# Shaping an antibody interface on a fungal protein

The starting design is an antibody Fv that sits, mainly through its light chain, against a helix and a neighbouring strand of its target, a putative restriction endonuclease domain-containing protein from Glomus cerebriforme. Every structure and binding outcome here comes from computation rather than experiment.

Target: MPPLQPGEPDYPRVAPNFVVEIRSDSDSASRVHDKMLDWMIGGVDEAISIDPFTNIVKVYTRDLATNTVTCHEHHNCTRTTRIASQVLPGFVLSLYDILEV

Starting design: VH: DVQLQESGPSLVKPSQTLSLTCSVTGDSNGRLALSWIRKFPGNRLEYMGYVDYDDDTYYNPSLKSRISITRDTSKNQYYLDLNSVTTEDTATYYCANHDEFYWGQGTLVTVSA VL: DIVLTQSPATLSVTPGNSVSLSCRASQSVGYNLHWYQQKSHESPRLLIKYAVILDSGIPSRFRGRGRGTRFRLSINSVETEDFGMYFCQQSEDLPPTFGGGTKLEIK

Predicted complex (target, then binder):
């Protein structure tokens, strides 16, 4: 449970927030990266960006001990690559319907 | 991990070409883009340019046609050539991992008659 | 070129106290702002990348924040090893540019 900020109601946050974004051809890789950081700063616990043009998948998480954002990159991803969620137990993201290689 | 080490002359005369080598050790997974950056006396930093693993280059327009960045993949070395130097080119020169923002130790080059 | 203005130029602090360093960009750089530490006779060391991501191996007393044109680097409970120069760098536009630095020194 994240700690309350000054002025917030005394309600615990009850569920992890999880986001997946797939880069479209109208977005640059840099603009998607900025959006993912916006999600993380906005309180999302894990965000995964999938770039079907470069076959790079980025996993953004929060280190709960320090409350800082981290980012791990998976390069050379294929349709058979599977990315396990760090916040949704048992969930594994399949890239089969997203990547062409 | 990748380690970066600059080497070359510490003294160059005006009008000559400054030539430096960045030696790379460790595993980059073939994805190293290598930058050159210099720090002038007085702590001002200037980005000079890069060469990437596809041999694409970028040069800071402030250096125009004086700069060349090349590499030798068989030796895992990267090279900086700066032509027609003046005393204003006196600086500490660093090579750096362009995409991961890690720097070598730097080498001081003095341009003096 | 995007100009980065760091303030203050010098910051004197007693170890154990906390500080905040500022970097302002002449135009938006999104999150493409990175922080380095450079001690005397050493190369720059990456602390924070993309404004908010703590680099691996960097102590958690360092924290970055900001987006767009205004950025801060915080150091909670400054240690004696933290004294030195701090630079911000943008990677939004070519050429990448650097701030003029903030010197963190013992009071």
């Amino acid at each position: 449970m994240p700690p309350l900020q000054p002025g917030e109601p005394d309600y615990p946050r009850v569920a992890p927030n999880f986001v997946v974004e797939i880069r479209s051809d109208s977005d640059s890789a840099s603009r998607v990266h900025d959006k993912m950081l916006d999600w993380m700063i906005g309180g999302v616990d894990e965000a995964i960006s999938i770039d079907p043009f470069t076959n790079i998948v980025k996993v953004y998480t929060r280190d709960l001990a320090t409350n800082t954002v981290t980012c791990h990159e998976h390069h050379n991803c294929t349709r058979t690559t599977r990315i396990a969620s760090q916040v949704l137990p048992g969930f594994v993201l399949s890239l089969y319907d997203i990547l062409e290689v | 991990d990748v380690q970066l080490q600059e080497s070359g002359p510490s003294l160059v005369k005006p009008s000559q070409t400054l030539s430096l080598t960045c030696s790379v050790t460790g595993d980059s997974n073939g994805r190293l883009a290598l930058s050159w950056i210099r720090k002038f006396p007085g702590n001002r930093l200037e980005y000079m340019g890069y060469v990437d693993y596809d041999d694409d280059t970028y040069y800071n327009p402030s250096l125009k046609s004086r700069i060349s960045i090349t590499r030798d993949t068989s030796k895992n070395q990267y090279y900086l050539d700066l032509n027609s130097v003046t005393t204003e080119d006196t600086a500490t020169y660093y090579c750096a991992n362009h995409d991961e923002f890690y720097w070598g130790q730097g080498t001081l080059v003095t341009v003096s008659a | 070129d995007i100009v980065l203005t760091q303030s203050p130029a010098t910051l004197s602090v007693t170890p154990g106290n906390s500080v905040s360093l500022s970097c302002r960009a002449s135009q938006s750089v999104g999150y493409n702002l990175h922080w380095y530490q450079q001690k005397s006779h050493e190369s720059p060391r990456l602390l924070i990348k993309y404004a908010v991501i703590l680099d691996s191996g960097i102590p958690s007393r360092f924290r970055g924040r900001g987006r767009g044109t205004r950025f801060r680097l915080s150091i909670n409970s400054v240690e004696t090893e933290d004294f030195g120069m701090y630079f911000c760098q943008q990677s939004e536009d070519l050429p990448p540019t650097f701030g003029g630095g903030t010197k963190l020194e013992i009071k």

HC and LC mark the binder's heavy and light chains, each numbered sequentially rather than by an antibody scheme.

On the target helix, LC Tyr31 in CDR-L1 lies across Asp34, Leu37, Asp38 and Ile41. From CDR-L2, LC Tyr50 meets target His33, while LC Val52 and Ile53 cover target Leu37. In the framework, LC Arg67 forms a salt bridge with target Asp38, and LC Ser60 and Arg63 reach the target around Thr66.

Each design is compared with the parent sequence, the best so far.

## 1. LC Asn32Ser

LC Asn32, in CDR-L1, grazes target Ser30 and Asp34. Would you expect serine to destabilise the complex?

Result: No, the complex is predicted to be stabilised, and this becomes the parent sequence. Serine grazes the same residues. LC Arg63 gains target Thr68 while LC Tyr31 loses target Ile41, shifts that do not clearly explain the improvement.

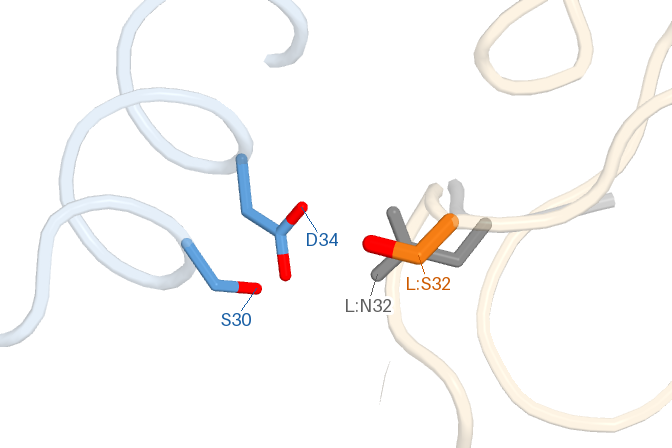
LC Asn32Ser beside target Ser30 and Asp34, with the old side chain gray, the new one orange and target residues blue. Only one of the repeated predictions is pictured each time, with dashes for its possible hydrogen bonds; a bond that most other predictions lack is treated as absent in the text.

## 2. LC Val52Ile

LC Val52 rests on target Leu37 and Ile41. Is the isoleucine variant worse at binding?

Result: No, it is predicted to be equivalent, so valine stays. Isoleucine also reaches target Val69, and LC Ile53 picks up target Thr70. This greasy patch apparently accepts either branched side chain.

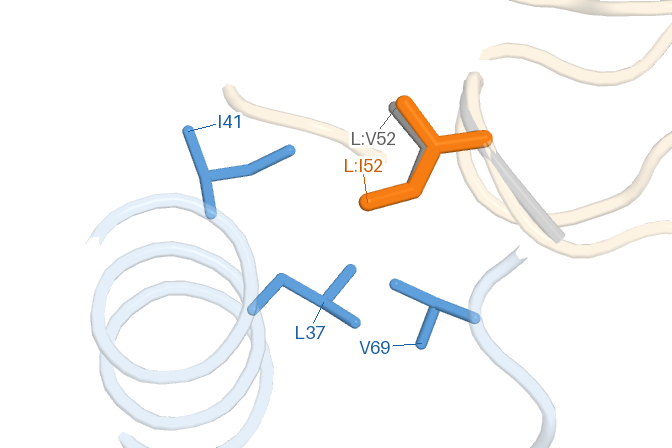
LC Val52Ile with target Leu37, Ile41 and Val69.

## 3. HC Arg31Lys

HC Arg31, in CDR-H1, brushes target Thr54 and Asn76. Is the lysine variant worth synthesizing for tighter binding?

Result: Probably not; modelled binding looks unchanged. Lysine keeps the positive charge and only skims target Asn76.

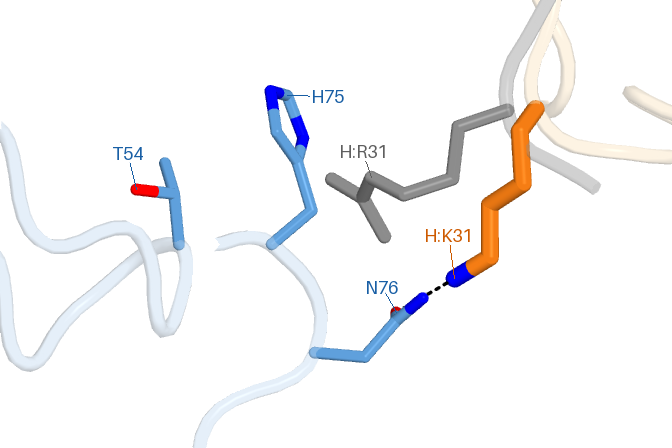
HC Arg31Lys near target Thr54, His75 and Asn76.

## 4. HC Arg31Thr

Threonine shortens and neutralises the same lightly touching side chain. With budget only for improvements, does it qualify?

Result: It doesn't; predicted binding is flat. Threonine makes no lasting target contact, suggesting the arginine contributes little.

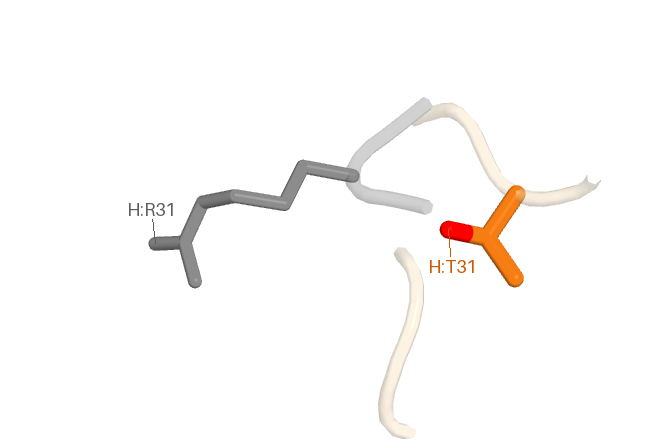
HC Arg31Thr, with the old binder laid onto the new pose and no target residue close enough to draw.

## 5. HC Asn29Leu and LC Tyr31Asp/Tyr50His/Glu92Asp

HC Asn29 grazes target Asn76. LC Tyr31 covers the helix and hydrogen-bonds to target Asp34 and Asp38, and LC Tyr50 rests on target His33. LC Glu92, in CDR-L3, hydrogen-bonds to target Ser30. Is this variant a stronger or weaker candidate?

Result: Far weaker, the prediction suggests, with no reliable binding pose. Placing aspartate between two target aspartates plausibly causes repulsion, though no mutation is isolated here.

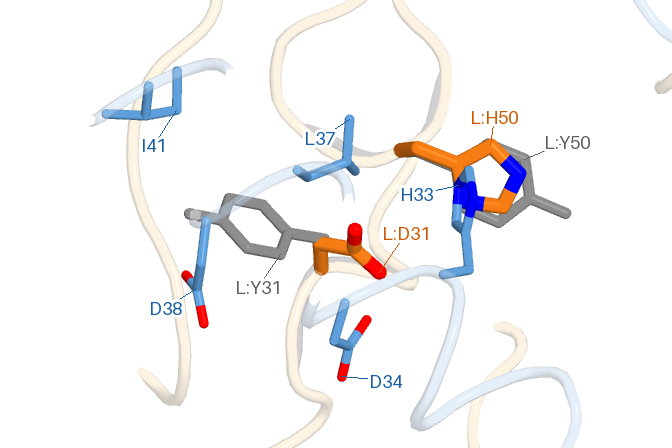
LC Tyr31Asp/Tyr50His laid onto the earlier pose, near target His33, Asp34, Leu37, Asp38 and Ile41.

## 6. HC Arg31Gln

Glutamine is a neutral, polar replacement for the arginine brushing target Thr54 and Asn76. Does it disrupt association?

Result: No, modelled association is unaffected, and arginine stays. Glutamine holds no persistent contact, so this position seems peripheral.

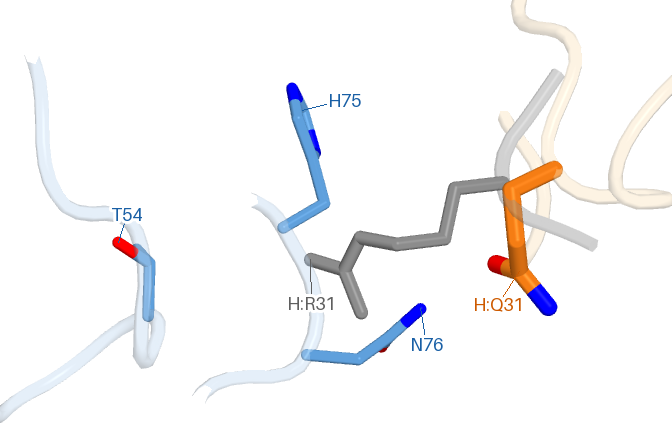
HC Arg31Gln near target Thr54, His75 and Asn76.

## 7. HC Asn29Asp and LC Tyr31Phe/Val52Ile/Ile53Leu

HC Asn29 sits at the interface rim, while LC Tyr31, Val52 and Ile53 all touch target Leu37. Would you expect these mutations to destabilise the complex?

Result: No, it is likely stabilised, and all four enter the parent sequence. LC Phe31 gives up the hydrogen bonds but reaches target Ile41. LC Leu53 spreads onto target Tyr60, Val69, Thr70 and Cys71, and neighbouring LC Leu54 gains a backbone-to-backbone hydrogen bond with target Val69. HC Asp29 remains marginal. A closer fit to the strand may explain the gain, but no single mutation can take the credit.

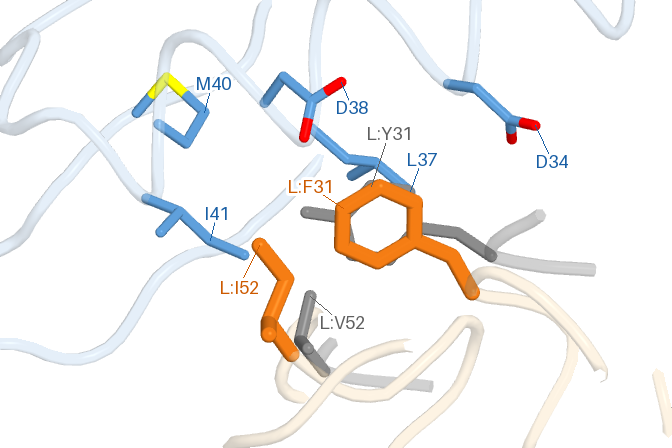
LC Tyr31Phe/Val52Ile against target Asp34, Leu37, Asp38, Met40 and Ile41.

## 8. HC Ser28Pro/Gly30Asn/Leu32Val and LC Phe31Tyr

These CDR-H1 residues make no lasting target contact, whereas LC Phe31 lies along the helix. Is this variant worse at binding?

Result: Yes, it is predicted to be worse. Tyrosine keeps the packing and restores a hydrogen bond to target Asp38, and the HC replacements stay clear of the target. The contacts leave the loss unexplained.

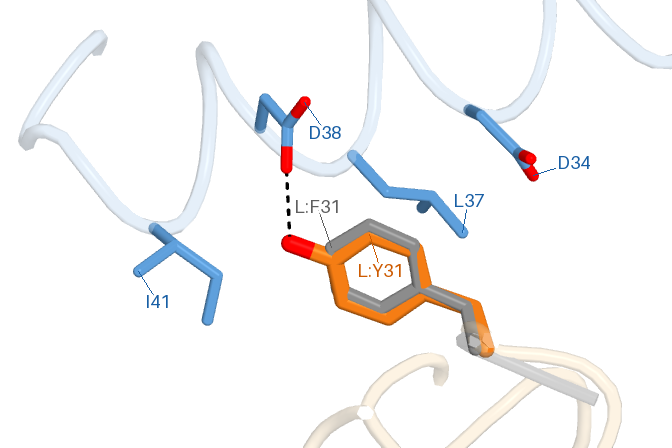
LC Phe31Tyr with target Asp34, Leu37, Asp38 and Ile41.

## 9. LC Phe31Lys

LC Phe31 touches target Asp34 and Asp38 as well as Leu37 and Ile41. Is a positively charged lysine here worth synthesizing?

Result: No, it probably binds far worse, and no dependable pose emerges. Opposite charge apparently cannot replace a ring's broad packing surface.

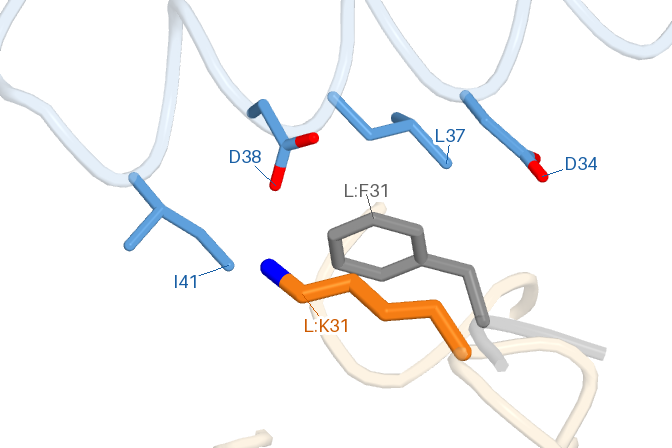
LC Phe31Lys laid onto the earlier pose, beside target Asp34, Leu37, Asp38 and Ile41.

## 10. LC Ile52Trp

LC Ile52 nestles against target Leu37 and Ile41. On a budget reserved for improvements, does tryptophan qualify?

Result: It doesn't; predicted binding drops sharply and the pose becomes uncertain. The indole is probably too bulky for a site that accommodates valine and isoleucine.

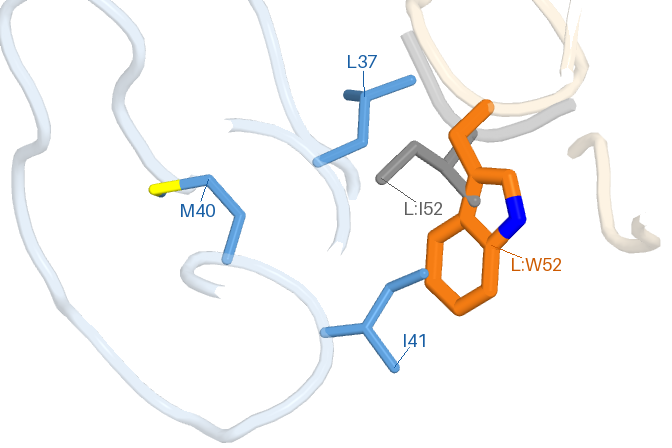
LC Ile52Trp near target Leu37, Met40 and Ile41.

## 11. HC Asp29Tyr and LC Phe31Leu/Leu53Phe/Leu54Pro

HC Asp29 skims target His75 and Asn76. LC Phe31 covers the helix, while LC Leu53 and Leu54 lie along the strand. Stronger or weaker candidate?

Result: Much weaker, it seems, with no convincing modelled pose. Proline lacks an amide hydrogen and could upset backbone pairing with target Val69, although the other mutations may also contribute.

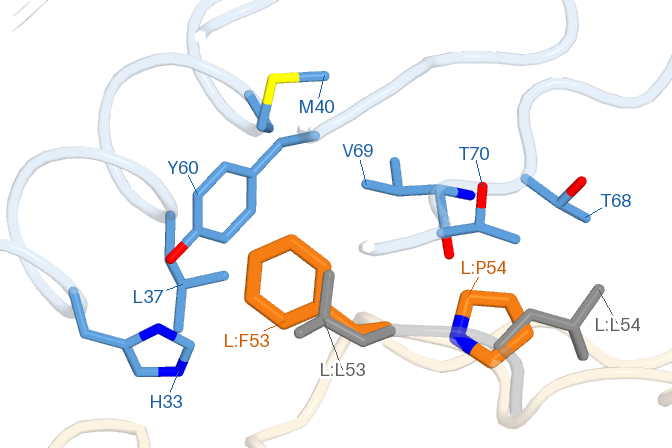
LC Leu53Phe/Leu54Pro laid onto the earlier pose, with target His33, Leu37, Met40, Tyr60 and Thr68 to Thr70.

## 12. LC Phe31Asp

Aspartate replaces the ring lying over target Asp34, Leu37, Asp38 and Ile41. Does it disrupt association?

Result: Yes, severely in the prediction, which finds no trustworthy pose. Lost packing and like-charge repulsion are the likely causes, and this mutation alone could account for design 5.

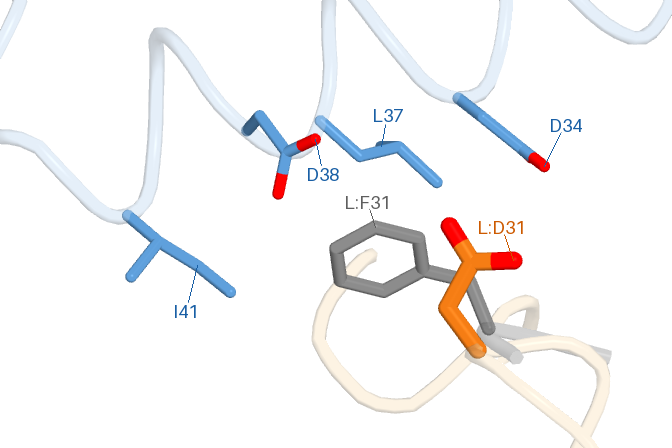
LC Phe31Asp laid onto the earlier pose, beside target Asp34, Leu37, Asp38 and Ile41.

## 13. LC Phe31His

Histidine puts a smaller, polar ring on that same stretch of helix. Would you expect it to destabilise the complex?

Result: No, stability likely stays the same, and phenylalanine is kept. Histidine packs against target Asp34 and Leu37 and hydrogen-bonds to Asp34 and Asp38, perhaps offsetting its lost contact with Ile41.

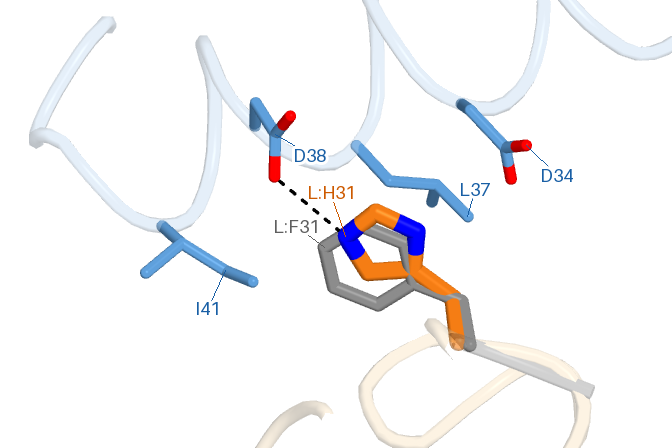
LC Phe31His with target Asp34, Leu37, Asp38 and Ile41.

## 14. LC Phe31Tyr/Ile52Leu/Leu53Ile/Leu94Asp

LC Phe31 and Ile52 cover the helix, LC Leu53 spans helix and strand, and LC Leu94, in CDR-L3, makes no lasting contact. Is this variant worse at binding?

Result: Yes, far worse by prediction. LC Tyr31 and Leu52 still pack on the helix, but LC Ile53 touches only target Val69, and the backbone bond from LC Leu54 disappears. A loosened hold on the strand is a plausible cause.

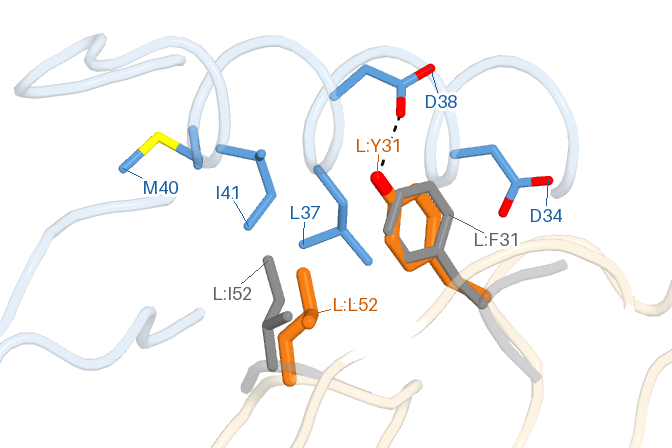
LC Phe31Tyr/Ile52Leu against target Asp34, Leu37, Asp38, Met40 and Ile41.

## 15. LC Phe31Leu/Tyr50Trp/Leu53Ile/Leu54Ala

LC Phe31 lies on the helix, LC Tyr50 touches target His33 and Leu37, and the two leucines hold the strand. Is this variant worth synthesizing?

Result: No, it probably binds much worse, and its pose is unresolved. Both helix and strand contacts are altered, so the cause cannot be assigned.

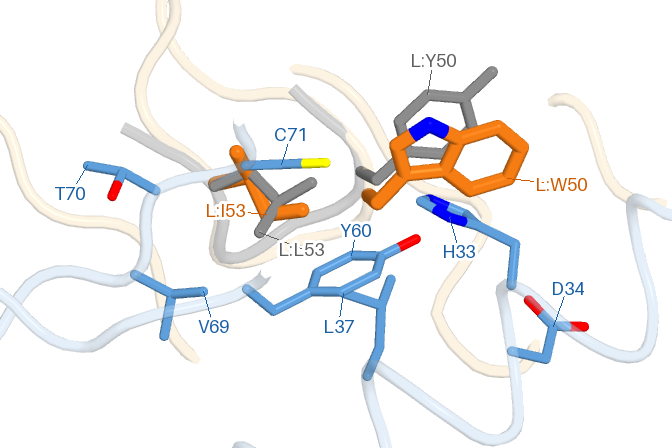
LC Tyr50Trp/Leu53Ile near target His33, Asp34, Leu37, Tyr60 and Val69 to Cys71.

## 16. LC Tyr50Asp

LC Tyr50 leans on target His33 and Leu37. If only improvements are affordable, does aspartate qualify?

Result: It qualifies; predicted binding goes up, making this the parent sequence. Aspartate hydrogen-bonds to target His33, which may suit an imidazole better than simple packing does. Elsewhere, LC Arg63 regains target Thr68, LC Leu53 leaves target Tyr60, and HC Glu100 no longer sits close to like-charged target Glu73.

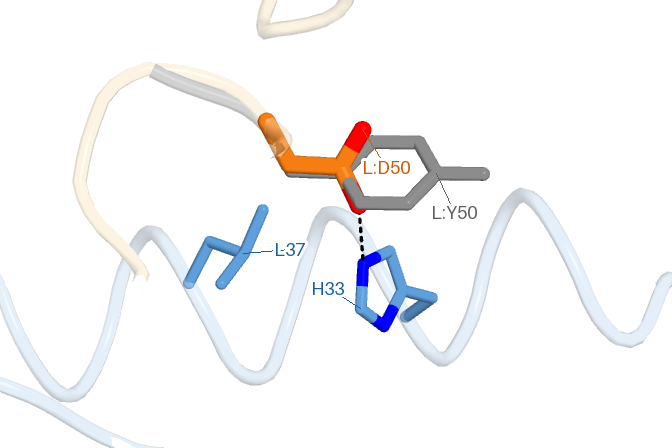
LC Tyr50Asp with target His33 and Leu37.

## 17. LC Phe31Pro/Ile52Val/Leu53Val/Leu54Glu

LC Phe31 and Ile52 pack on the helix, and LC Leu53 and Leu54 follow the strand. Stronger or weaker candidate?

Result: Far weaker by prediction, with no reliable pose. Stripping hydrophobic surface from both areas probably contributes, though the mutations cannot be separated.

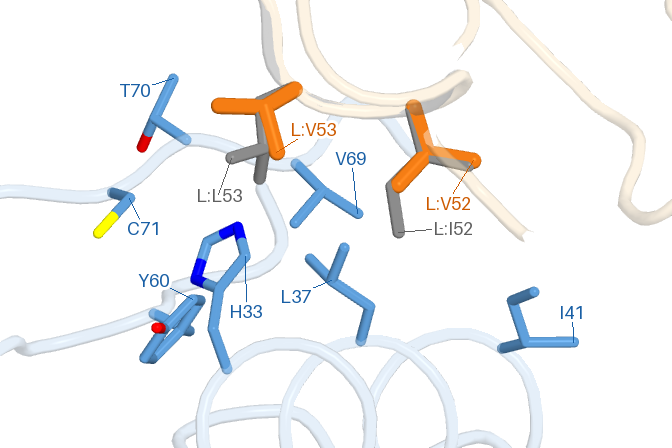
LC Ile52Val/Leu53Val laid onto the earlier pose, with target His33, Leu37, Ile41, Tyr60 and Val69 to Cys71.

## What this target wants

Design 16 is the best overall, with a confidently modelled interface and far better predicted binding than the start. It carries HC Asn29Asp and LC Tyr31Phe/Asn32Ser/Tyr50Asp/Val52Ile/Ile53Leu.

Final design: VH: DVQLQESGPSLVKPSQTLSLTCSVTGDSDGRLALSWIRKFPGNRLEYMGYVDYDDDTYYNPSLKSRISITRDTSKNQYYLDLNSVTTEDTATYYCANHDEFYWGQGTLVTVSA VL: DIVLTQSPATLSVTPGNSVSLSCRASQSVGFSLHWYQQKSHESPRLLIKDAILLDSGIPSRFRGRGRGTRFRLSINSVETEDFGMYFCQQSEDLPPTFGGGTKLEIK

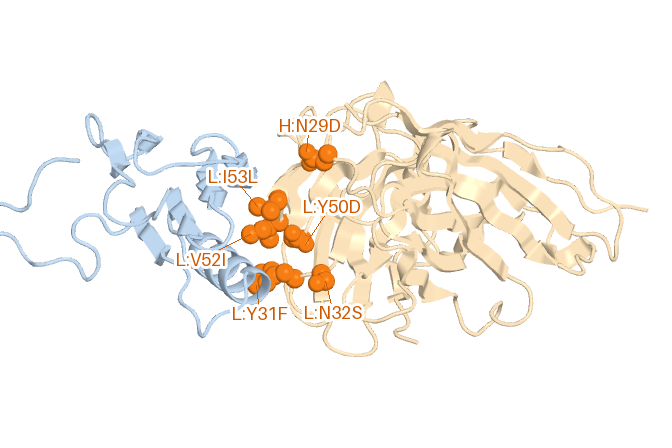
The final complex, with the target pale blue, the binder pale orange and side chains that differ from the start as orange spheres.

The predictions favor a light chain that grips helix and strand together. On the helix, they favor a flat ring at LC 31, phenylalanine or histidine, and valine or isoleucine at LC 52 against target Leu37 and Ile41. Serine is preferred to asparagine at LC 32, and aspartate at LC 50 gives target His33 a hydrogen-bond partner.

Along the strand, the best models have leucines at LC 53 and 54, with backbone pairing to target Val69, although neither position is tested alone. The framework contacts of LC Ser60, Arg63 and Arg67 persist, also untested, while HC 31 appears indifferent to the substitutions tried.

The predictions argue against lysine or aspartate at LC 31, tryptophan at LC 52, and combinations that loosen CDR-L2 from the strand.